The target was the thiamine transporter ThiT from Clostridia.

Target sequence: MKRNSLSTLIEGALMVGIATALSFVKIFQAPYGGSVTLGSMVPILLYSLRNGAAKGILAGASYGLLQLIIEPYIVHPVQVILDYPLAFGLLGLSGLFNKKVWTGITVGILGRFFSHFLSGVIFFGSYAPEGMNAAVYSALYNGAYLLPELVLSLLAVRFVFYRFIKMDEERNYLS

Starting minibinder sequence: GLELIAAIIILMKISIMATKTIQKMTKQMIKDAKKNDSLSDKMREMMLKEYYSLLEQLKDAEVKLKEKEAEHIAMYNHLSN

A model of the two together, with the target as the first chain:
């Protein structure tokens, strides 16, 4: 049975709303805005794994624009695109790996990492300590909070949302 | 346009509902921790400290979301007149 467009749109809006609520719960706050949250990426990643990369990118970009509205940090128009709709839209890349859930989660968060990494290199290199290359600084800064986010996302899917994915997969297989 | 503002309002309403639900769950976790006889006093104290911190963060989140929602509702009503 094919899922209708209204049902997947409603699911997407719900996942964005849940992700936004979770984004306010900080487990760790790095200087200059990076943070580890209570699994705020997980609803977007799960939506993308269920509904495919195109819908996941749309949901992620929508979440990114909402984050811009709630907590704007604007230095340059390109920086805004990289840090909000693109970074969070790239979480939708997880939808390319529907049979390899752990690979999909990792690829999605690596996409977000890459987008923030570029923003850091281009627009925030002056924050690097004396003698440190801007690219090295950006990678270390963004890696420091996104690696814990990746671990928390993998754990949340393994222990909290695992049955949600398996039940849907078995239903599609038997249909 | 008005369609974008409406979509933002809907997402904010959903986010507020999710925030309130998590607050309710946190309040229940506080009640359960207070009644759990198998926890040491130190462990109970640590759990309650974290649960109260989570509850406060969620209350602050609800306030911020409602403020942003009110701004967008006012914008929508103004532009639709």
């Amino acid at each position: 049975m094919k899922r209708n467009s209204l049902s997947t749109l409603i699911e997407g809006a719900l996942m964005v709303g849940i992700a936004t609520a979770l984004s306010f719960v900080k487990i760790f706050q790095a200087p200059y805005g990076g943070s580890v949250t209570l699994g705020s990426m997980v609803p977007i990643l799960l939506y993308s794994l269920r509904n495919g990369a195109a819908k996941g990118i749309l949901a992620g970009a929508s979440y990114g624009l909402l984050q811009l509205i709630i907590e704007p940090y604007i230095v340059h128009p390109v920086q805004v695109i990289l840090d909000y709709p693109l970074a969070f839209g790239l979480l939708g890349l997880s939808g390319l790996f529907n049979k390899k859930v752990w690979t999909g989660i990792t690829v999605g968060i690596l996409g977000r990492f890459f987008s923030h990494f570029l923003s850091g290199v281009i627009f925030f290199g002056s924050y690097a300590p004396e003698g440190m290359n801007a690219a090295v600084y950006s990678a270390l800064y963004n890696g420091a909070y996104l690696l814990p986010e990746l671990v928390l996302s993998l754990l949340a899917v393994r222990f909290v949302f695992y049955r949600f994915i398996k039940m849907d997969e078995e239903r599609n297989y038997l249909s | 346009g008005l369609e974008l503002i409406a979509a933002i309002i809907i997402l904010m309403k959903i986010s507020i509902m999710a925030t309130k639900t998590i607050q309710k769950m946190t309040k229940q976790m506080i009640k359960d921790a207070k009644k759990n006889d198998s926890l040491s006093d130190k462990m109970r104290e640590m759990m309650l400290k974290e649960y109260y911190s989570l509850l406060e963060q969620l209350k602050d989140a609800e306030v911020k979301l409602k403020e942003k929602e009110a701004e967008h509702i006012a914008m929508y009503n103004h532009l639709s007149n």

Every structure and binding outcome here was computed, and none was measured.

## Round 1: E50F

The first mutation, E50F in the binder's second helix, gave a far better predicted binder, which became the current lead. Neither glutamate nor phenylalanine made steady contact with the target. Elsewhere, binder Lys64 gained packing against target Phe24, but the contacts did not explain so large a gain.

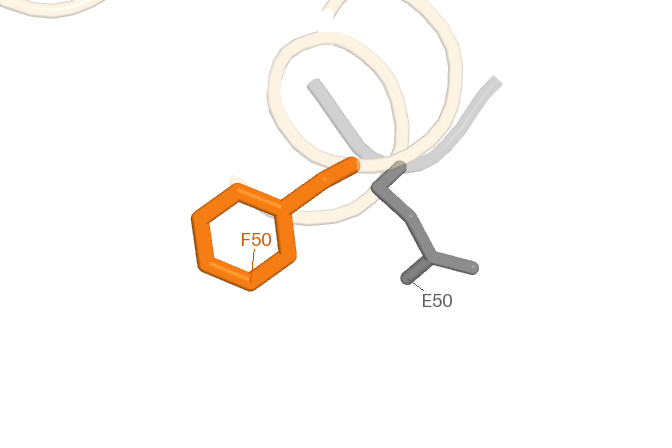
E50F, with no target residue near enough to draw; close-ups show the old side chain in gray, the new in orange and target residues in blue. These views use one predicted model apiece and draw its polar contacts as dashes; the description keeps to bonds found in a majority of the models.

## Round 2: L11Y

L11Y, in the first helix, was inferior to the current lead by the score. Binder Leu11 had rested against target Ala13 and Val16. Tyrosine kept both and reached target Leu66, while binder Met12 picked up target Ile70. Despite the added contacts, a rigid ring with a polar tip may have suited this nonpolar patch poorly.

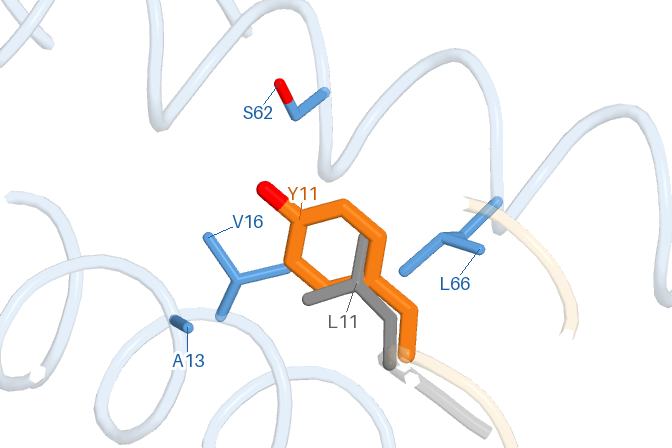
L11Y beside target Ala13, Val16, Ser62 and Leu66.

## Round 3: L54M

With L54M in the second helix, the design was more likely to bind, by the model, and became the current lead. Leucine had touched target Val25; methionine also reached target Leu38, probably helped by its longer, flexible chain. Binder Ile22 gained contact with target Leu22, while binder Ile14 and Ser15 lost their contacts with target Gly17, including the serine's hydrogen bond to its backbone.

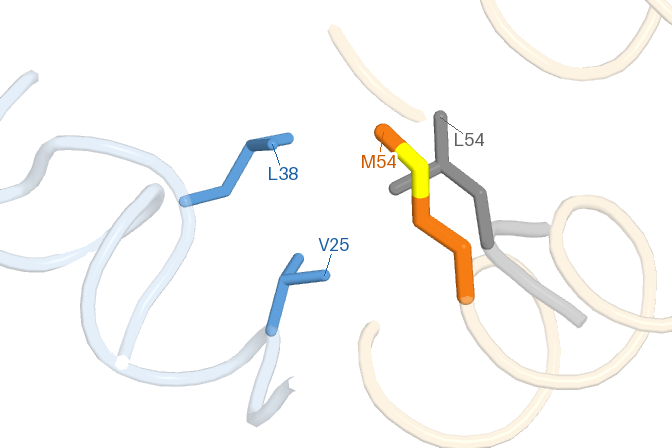
L54M with target Val25 and Leu38.

## Round 4: S15H

S15H made a far poorer predicted binder than the current lead. Binder Ser15, in the first helix, had sat against target Thr20. With histidine there, the binder could not be placed reliably, so there were no new contacts to compare. The ring may have been too large for the space.

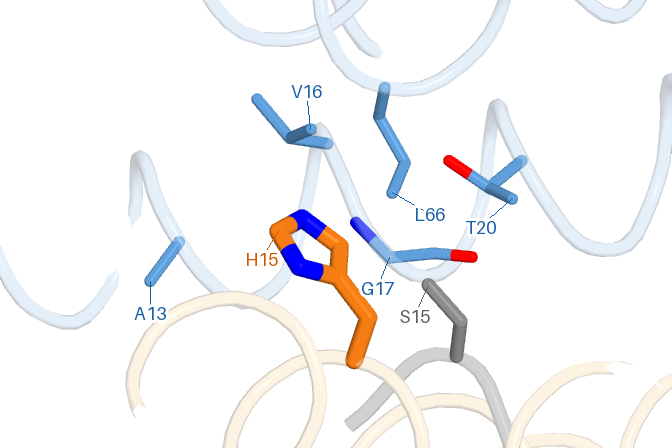
S15H among target Ala13, Val16, Gly17, Thr20 and Leu66.

## Round 5: I14W

By the score, I14W was about level with the current lead and was not kept. Binder Ile14, in the first helix, had lain against target Ala13 and Leu14, and tryptophan added target Ile10. There seemed to be room for a large ring, but little to gain from it.

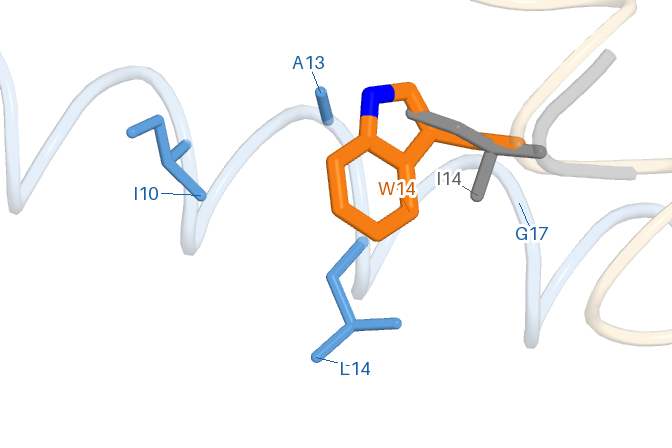
I14W near target Ile10, Ala13, Leu14 and Gly17.

## Round 6: I14V

I14V left the design about as likely to bind, by the model, so the current lead stood. The smaller valine retained isoleucine's contact with target Leu14 but lost target Ala13. Together with the tryptophan result, this suggested a site tolerant of hydrophobic side chains of very different sizes.

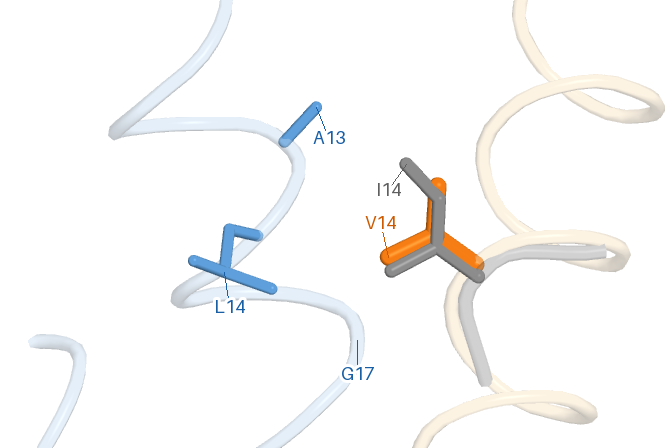
I14V near target Ala13, Leu14 and Gly17.

## Round 7: K64W

A poorer predicted binder came from K64W in the second helix. Binder Lys64 had leaned on target Ile70 and formed a salt bridge with target Glu71. Tryptophan touched target Phe24, Ile69 and Ile70 but offered no charge, and binder Leu65 lost contact with target Ile70. The wider packing apparently did not offset those losses.

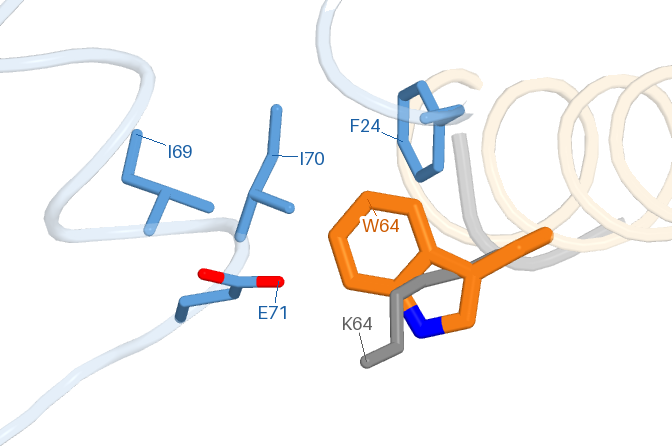
K64W with target Phe24, Ile69, Ile70 and Glu71.

## Round 8: L11F

L11F was less likely to bind than the current lead, by the model. Like tyrosine, phenylalanine added target Leu66 to leucine's partners, Ala13 and Val16, and binder Met12 again met target Ile70. Since phenylalanine has no hydroxyl, the ring itself looked like the shared difficulty.

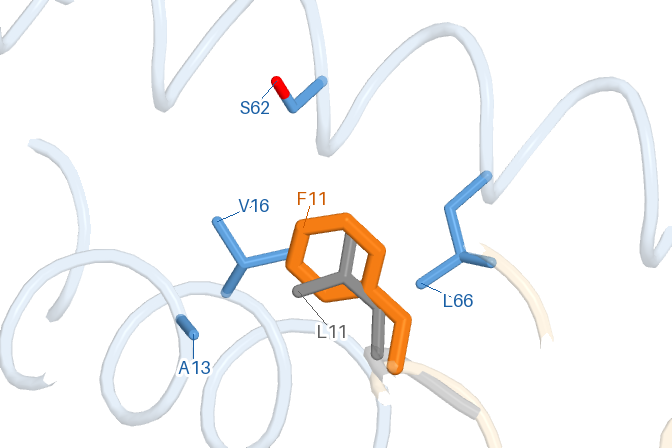
L11F beside target Ala13, Val16, Ser62 and Leu66.

## Round 9: K68Y

The second-helix mutation K68Y proved far inferior by the score. Binder Lys68 had lain along target Ile69, whereas tyrosine contacted target Ile70 instead. Binder Lys64 also lost its salt bridge to target Glu71. Trading a flexible, positive side chain for a ring may have disturbed both the local packing and the charge balance.

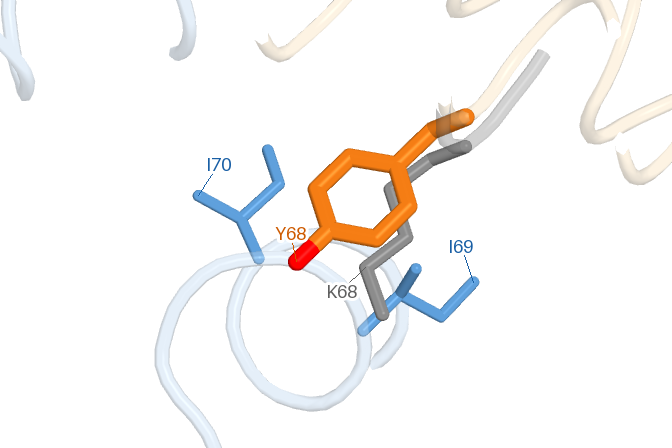
K68Y next to target Ile69 and Ile70.

## Round 10: A18G

A18G, in the first helix, yielded a poorer predicted binder. The methyl group of binder Ala18 had met target Ile18, while glycine only grazed target Ala21. New contacts from binder Ile14 to target Gly17 and binder Thr19 to target Ala21 apparently did not make up for the missing methyl.

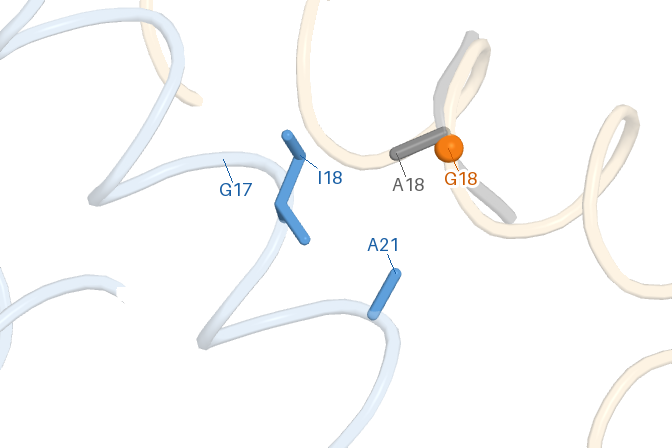
A18G facing target Gly17, Ile18 and Ala21.

## Round 11: A61G

A61G, in the second helix, was superior by the score and joined E50F and L54M in the current lead. Binder Ala61 had pressed against target Phe24, which glycine merely brushed. Binder His72 gained contact with target Ile69, although the salt bridge from binder Lys64 to target Glu71 disappeared. Removing the methyl perhaps let the helix settle more comfortably beside the target's ring.

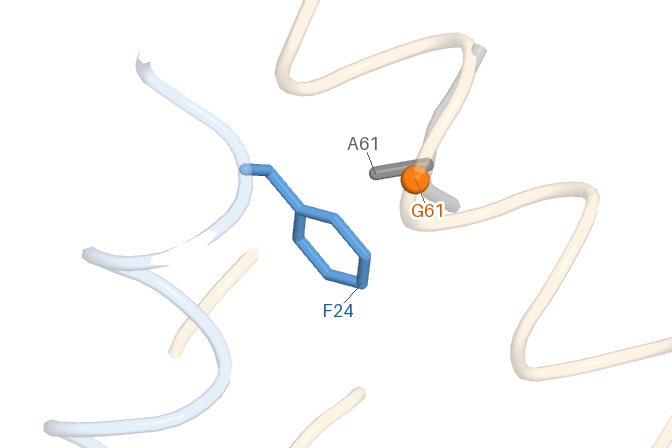
A61G opposite target Phe24.

## Round 12: L58Q

L58Q made the design less likely to bind, by the model, than the current lead. At this second-helix position, both leucine and glutamine contacted target Val25. With the partner unchanged, the likely cost was chemical, since a polar amide finds no hydrogen-bonding partner in a valine side chain.

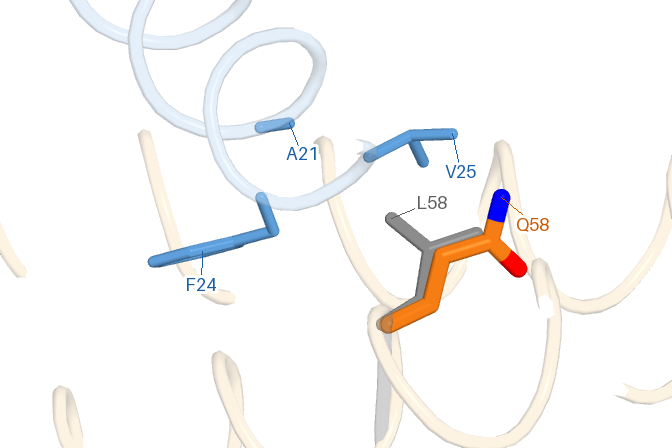
L58Q with target Ala21, Phe24 and Val25.

## Round 13: T19I

T19I gave a comparable predicted binder and was not carried forward. Binder Thr19, in the first helix, had touched target Phe24, and isoleucine reached target Ala21 as well. Neither the threonine hydroxyl nor the extra nonpolar contact seemed to matter much.

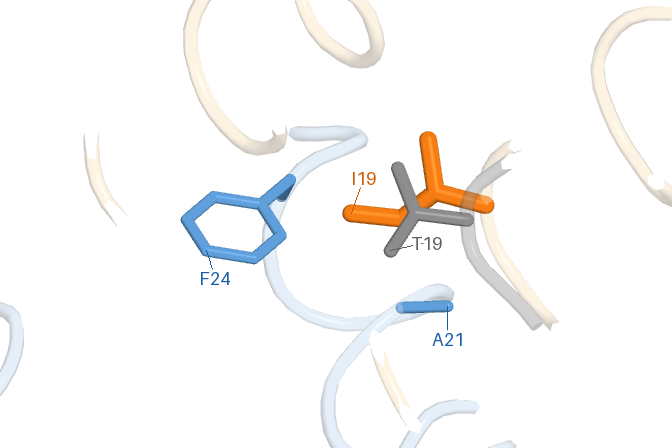
T19I alongside target Ala21 and Phe24.

## Round 14: L11M

L11M roughly matched the current lead by the score, and leucine stayed. Methionine preserved the contacts with target Ala13 and Val16 and added target Leu66, while binder His72 lost target Ile69. Both aromatic variants had reached the same residues, so methionine's flexibility probably explained why it was better tolerated.

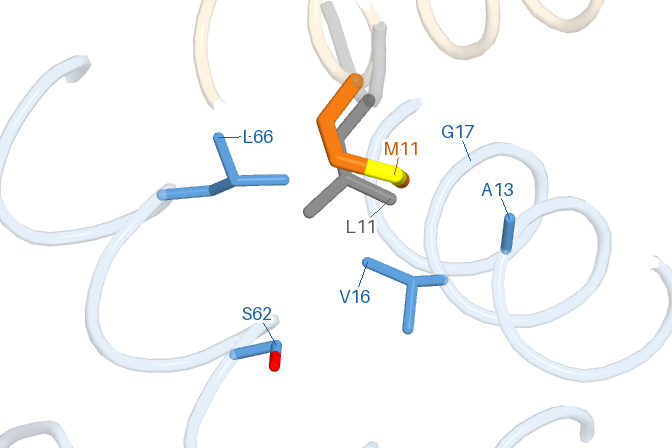
L11M among target Ala13, Val16, Gly17, Ser62 and Leu66.

## Round 15: I14V

Tried again with A61G in place, I14V was about as likely to bind as the current lead, by the model, and was not adopted. Valine once more held target Leu14 and gave up target Ala13, while binder Leu65 gained target Thr20. The position again appeared forgiving.

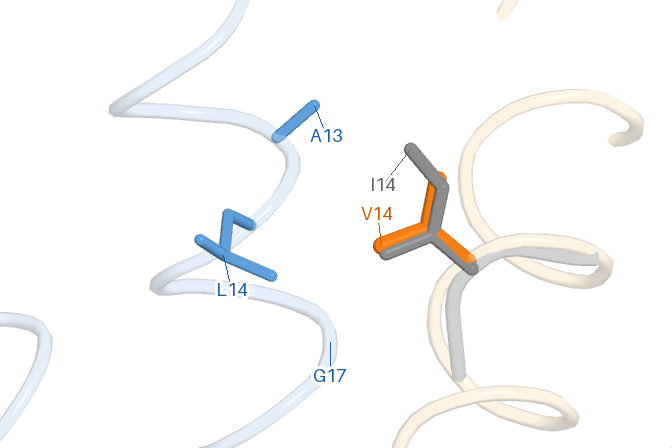
I14V with target Ala13, Leu14 and Gly17.

## Round 16: K64E

K64E produced a far poorer predicted binder. In the current lead, binder Lys64 had rested on target Ile70 and hydrogen-bonded to its backbone. Glutamate only skimmed target Phe24 and Ile70, the binder shifted, and its Lys68 and His72 both lost target Ile69. The missing hydrogen bond, and possibly repulsion from target Glu71, could account for the drop.

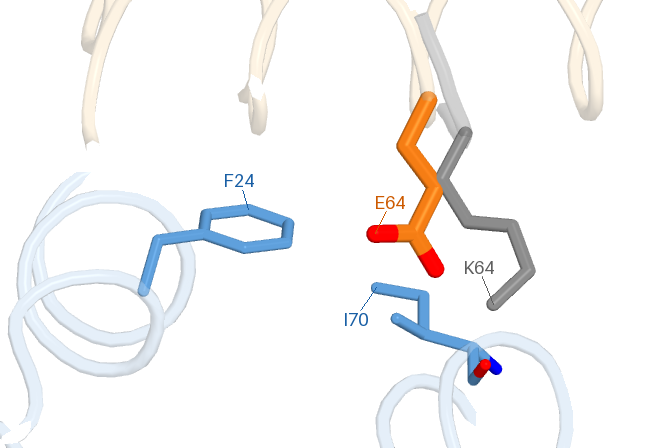
K64E near target Phe24 and Ile70.

## Round 17: T19V

T19V was neither superior nor inferior by the score, leaving the current lead unchanged. Valine, similar in shape to threonine, kept the contact with target Phe24 and added target Ala21. As with isoleucine, a more hydrophobic side chain here brought no evident benefit.

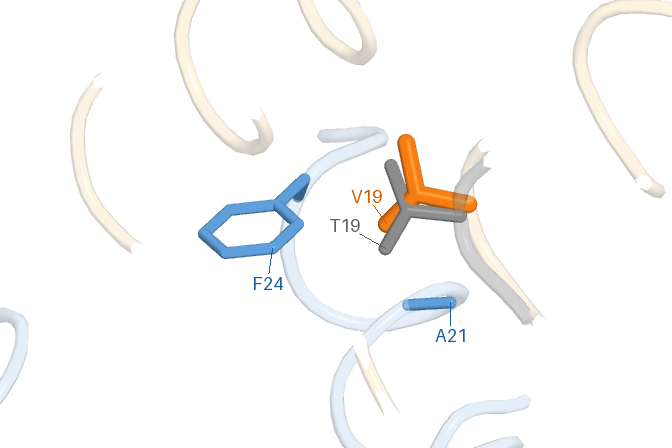
T19V alongside target Ala21 and Phe24.

## Round 18: L65F

By the model, L65F left the design far less likely to bind. Binder Leu65, in the second helix, had bridged target Phe24 and Ile70. The phenylalanine variant had no dependable predicted placement, so crowding by its larger ring was only a plausible explanation.

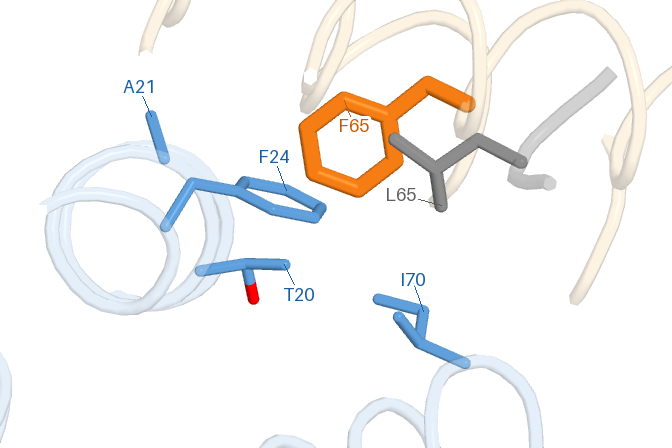
L65F among target Thr20, Ala21, Phe24 and Ile70.

## The resulting design

The best design carried E50F, L54M and A61G. It was a far better predicted binder than the start, with a confidently modelled interface.

Final sequence: GLELIAAIIILMKISIMATKTIQKMTKQMIKDAKKNDSLSDKMREMMLKFYYSMLEQLKDGEVKLKEKEAEHIAMYNHLSN

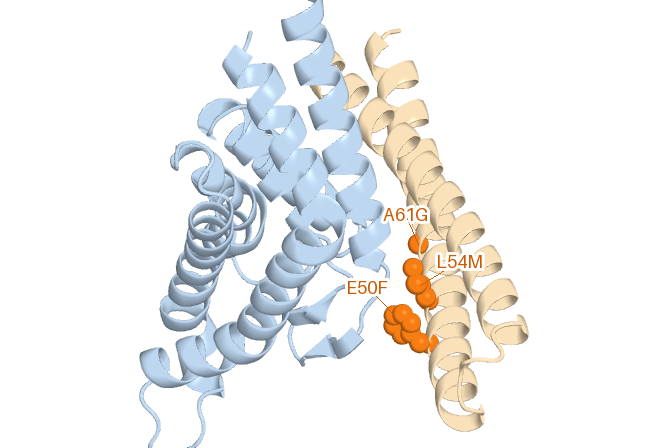
The whole final complex, with the target in pale blue, the binder in pale orange and the side chains that differ from the start as orange spheres.

## What the predictions favored

The predictions favored a largely nonpolar face spanning both binder helices. On the first, binder Ile8 and Met12 met target Ile69, while binder Leu11, Ile14, Ser15, Ala18, Thr19 and Ile22 followed the target helix from Ala13 to Phe24. Binder position 11 suited leucine or methionine, 15 the small serine, and 18 alanine over glycine. Positions 14 and 19 tolerated the hydrophobic replacements tried.

On the second helix, binder Met54 and Leu58 supplied hydrophobic cover for target Val25, and binder Gln57 hydrogen-bonded to the backbone of target Lys26. Beside target Phe24, the predictions preferred glycine at binder position 61 and leucine at 65. Binder Lys64, Lys68 and His72 engaged target Ile69 and Ile70. Phenylalanine at binder position 50 was strongly favored despite having no steady target contact.

The binder changes to avoid, by these predictions, were the rings tried at 11, 15, 64, 65 and 68, a polar amide at 58, glycine at 18 and a negative charge at 64.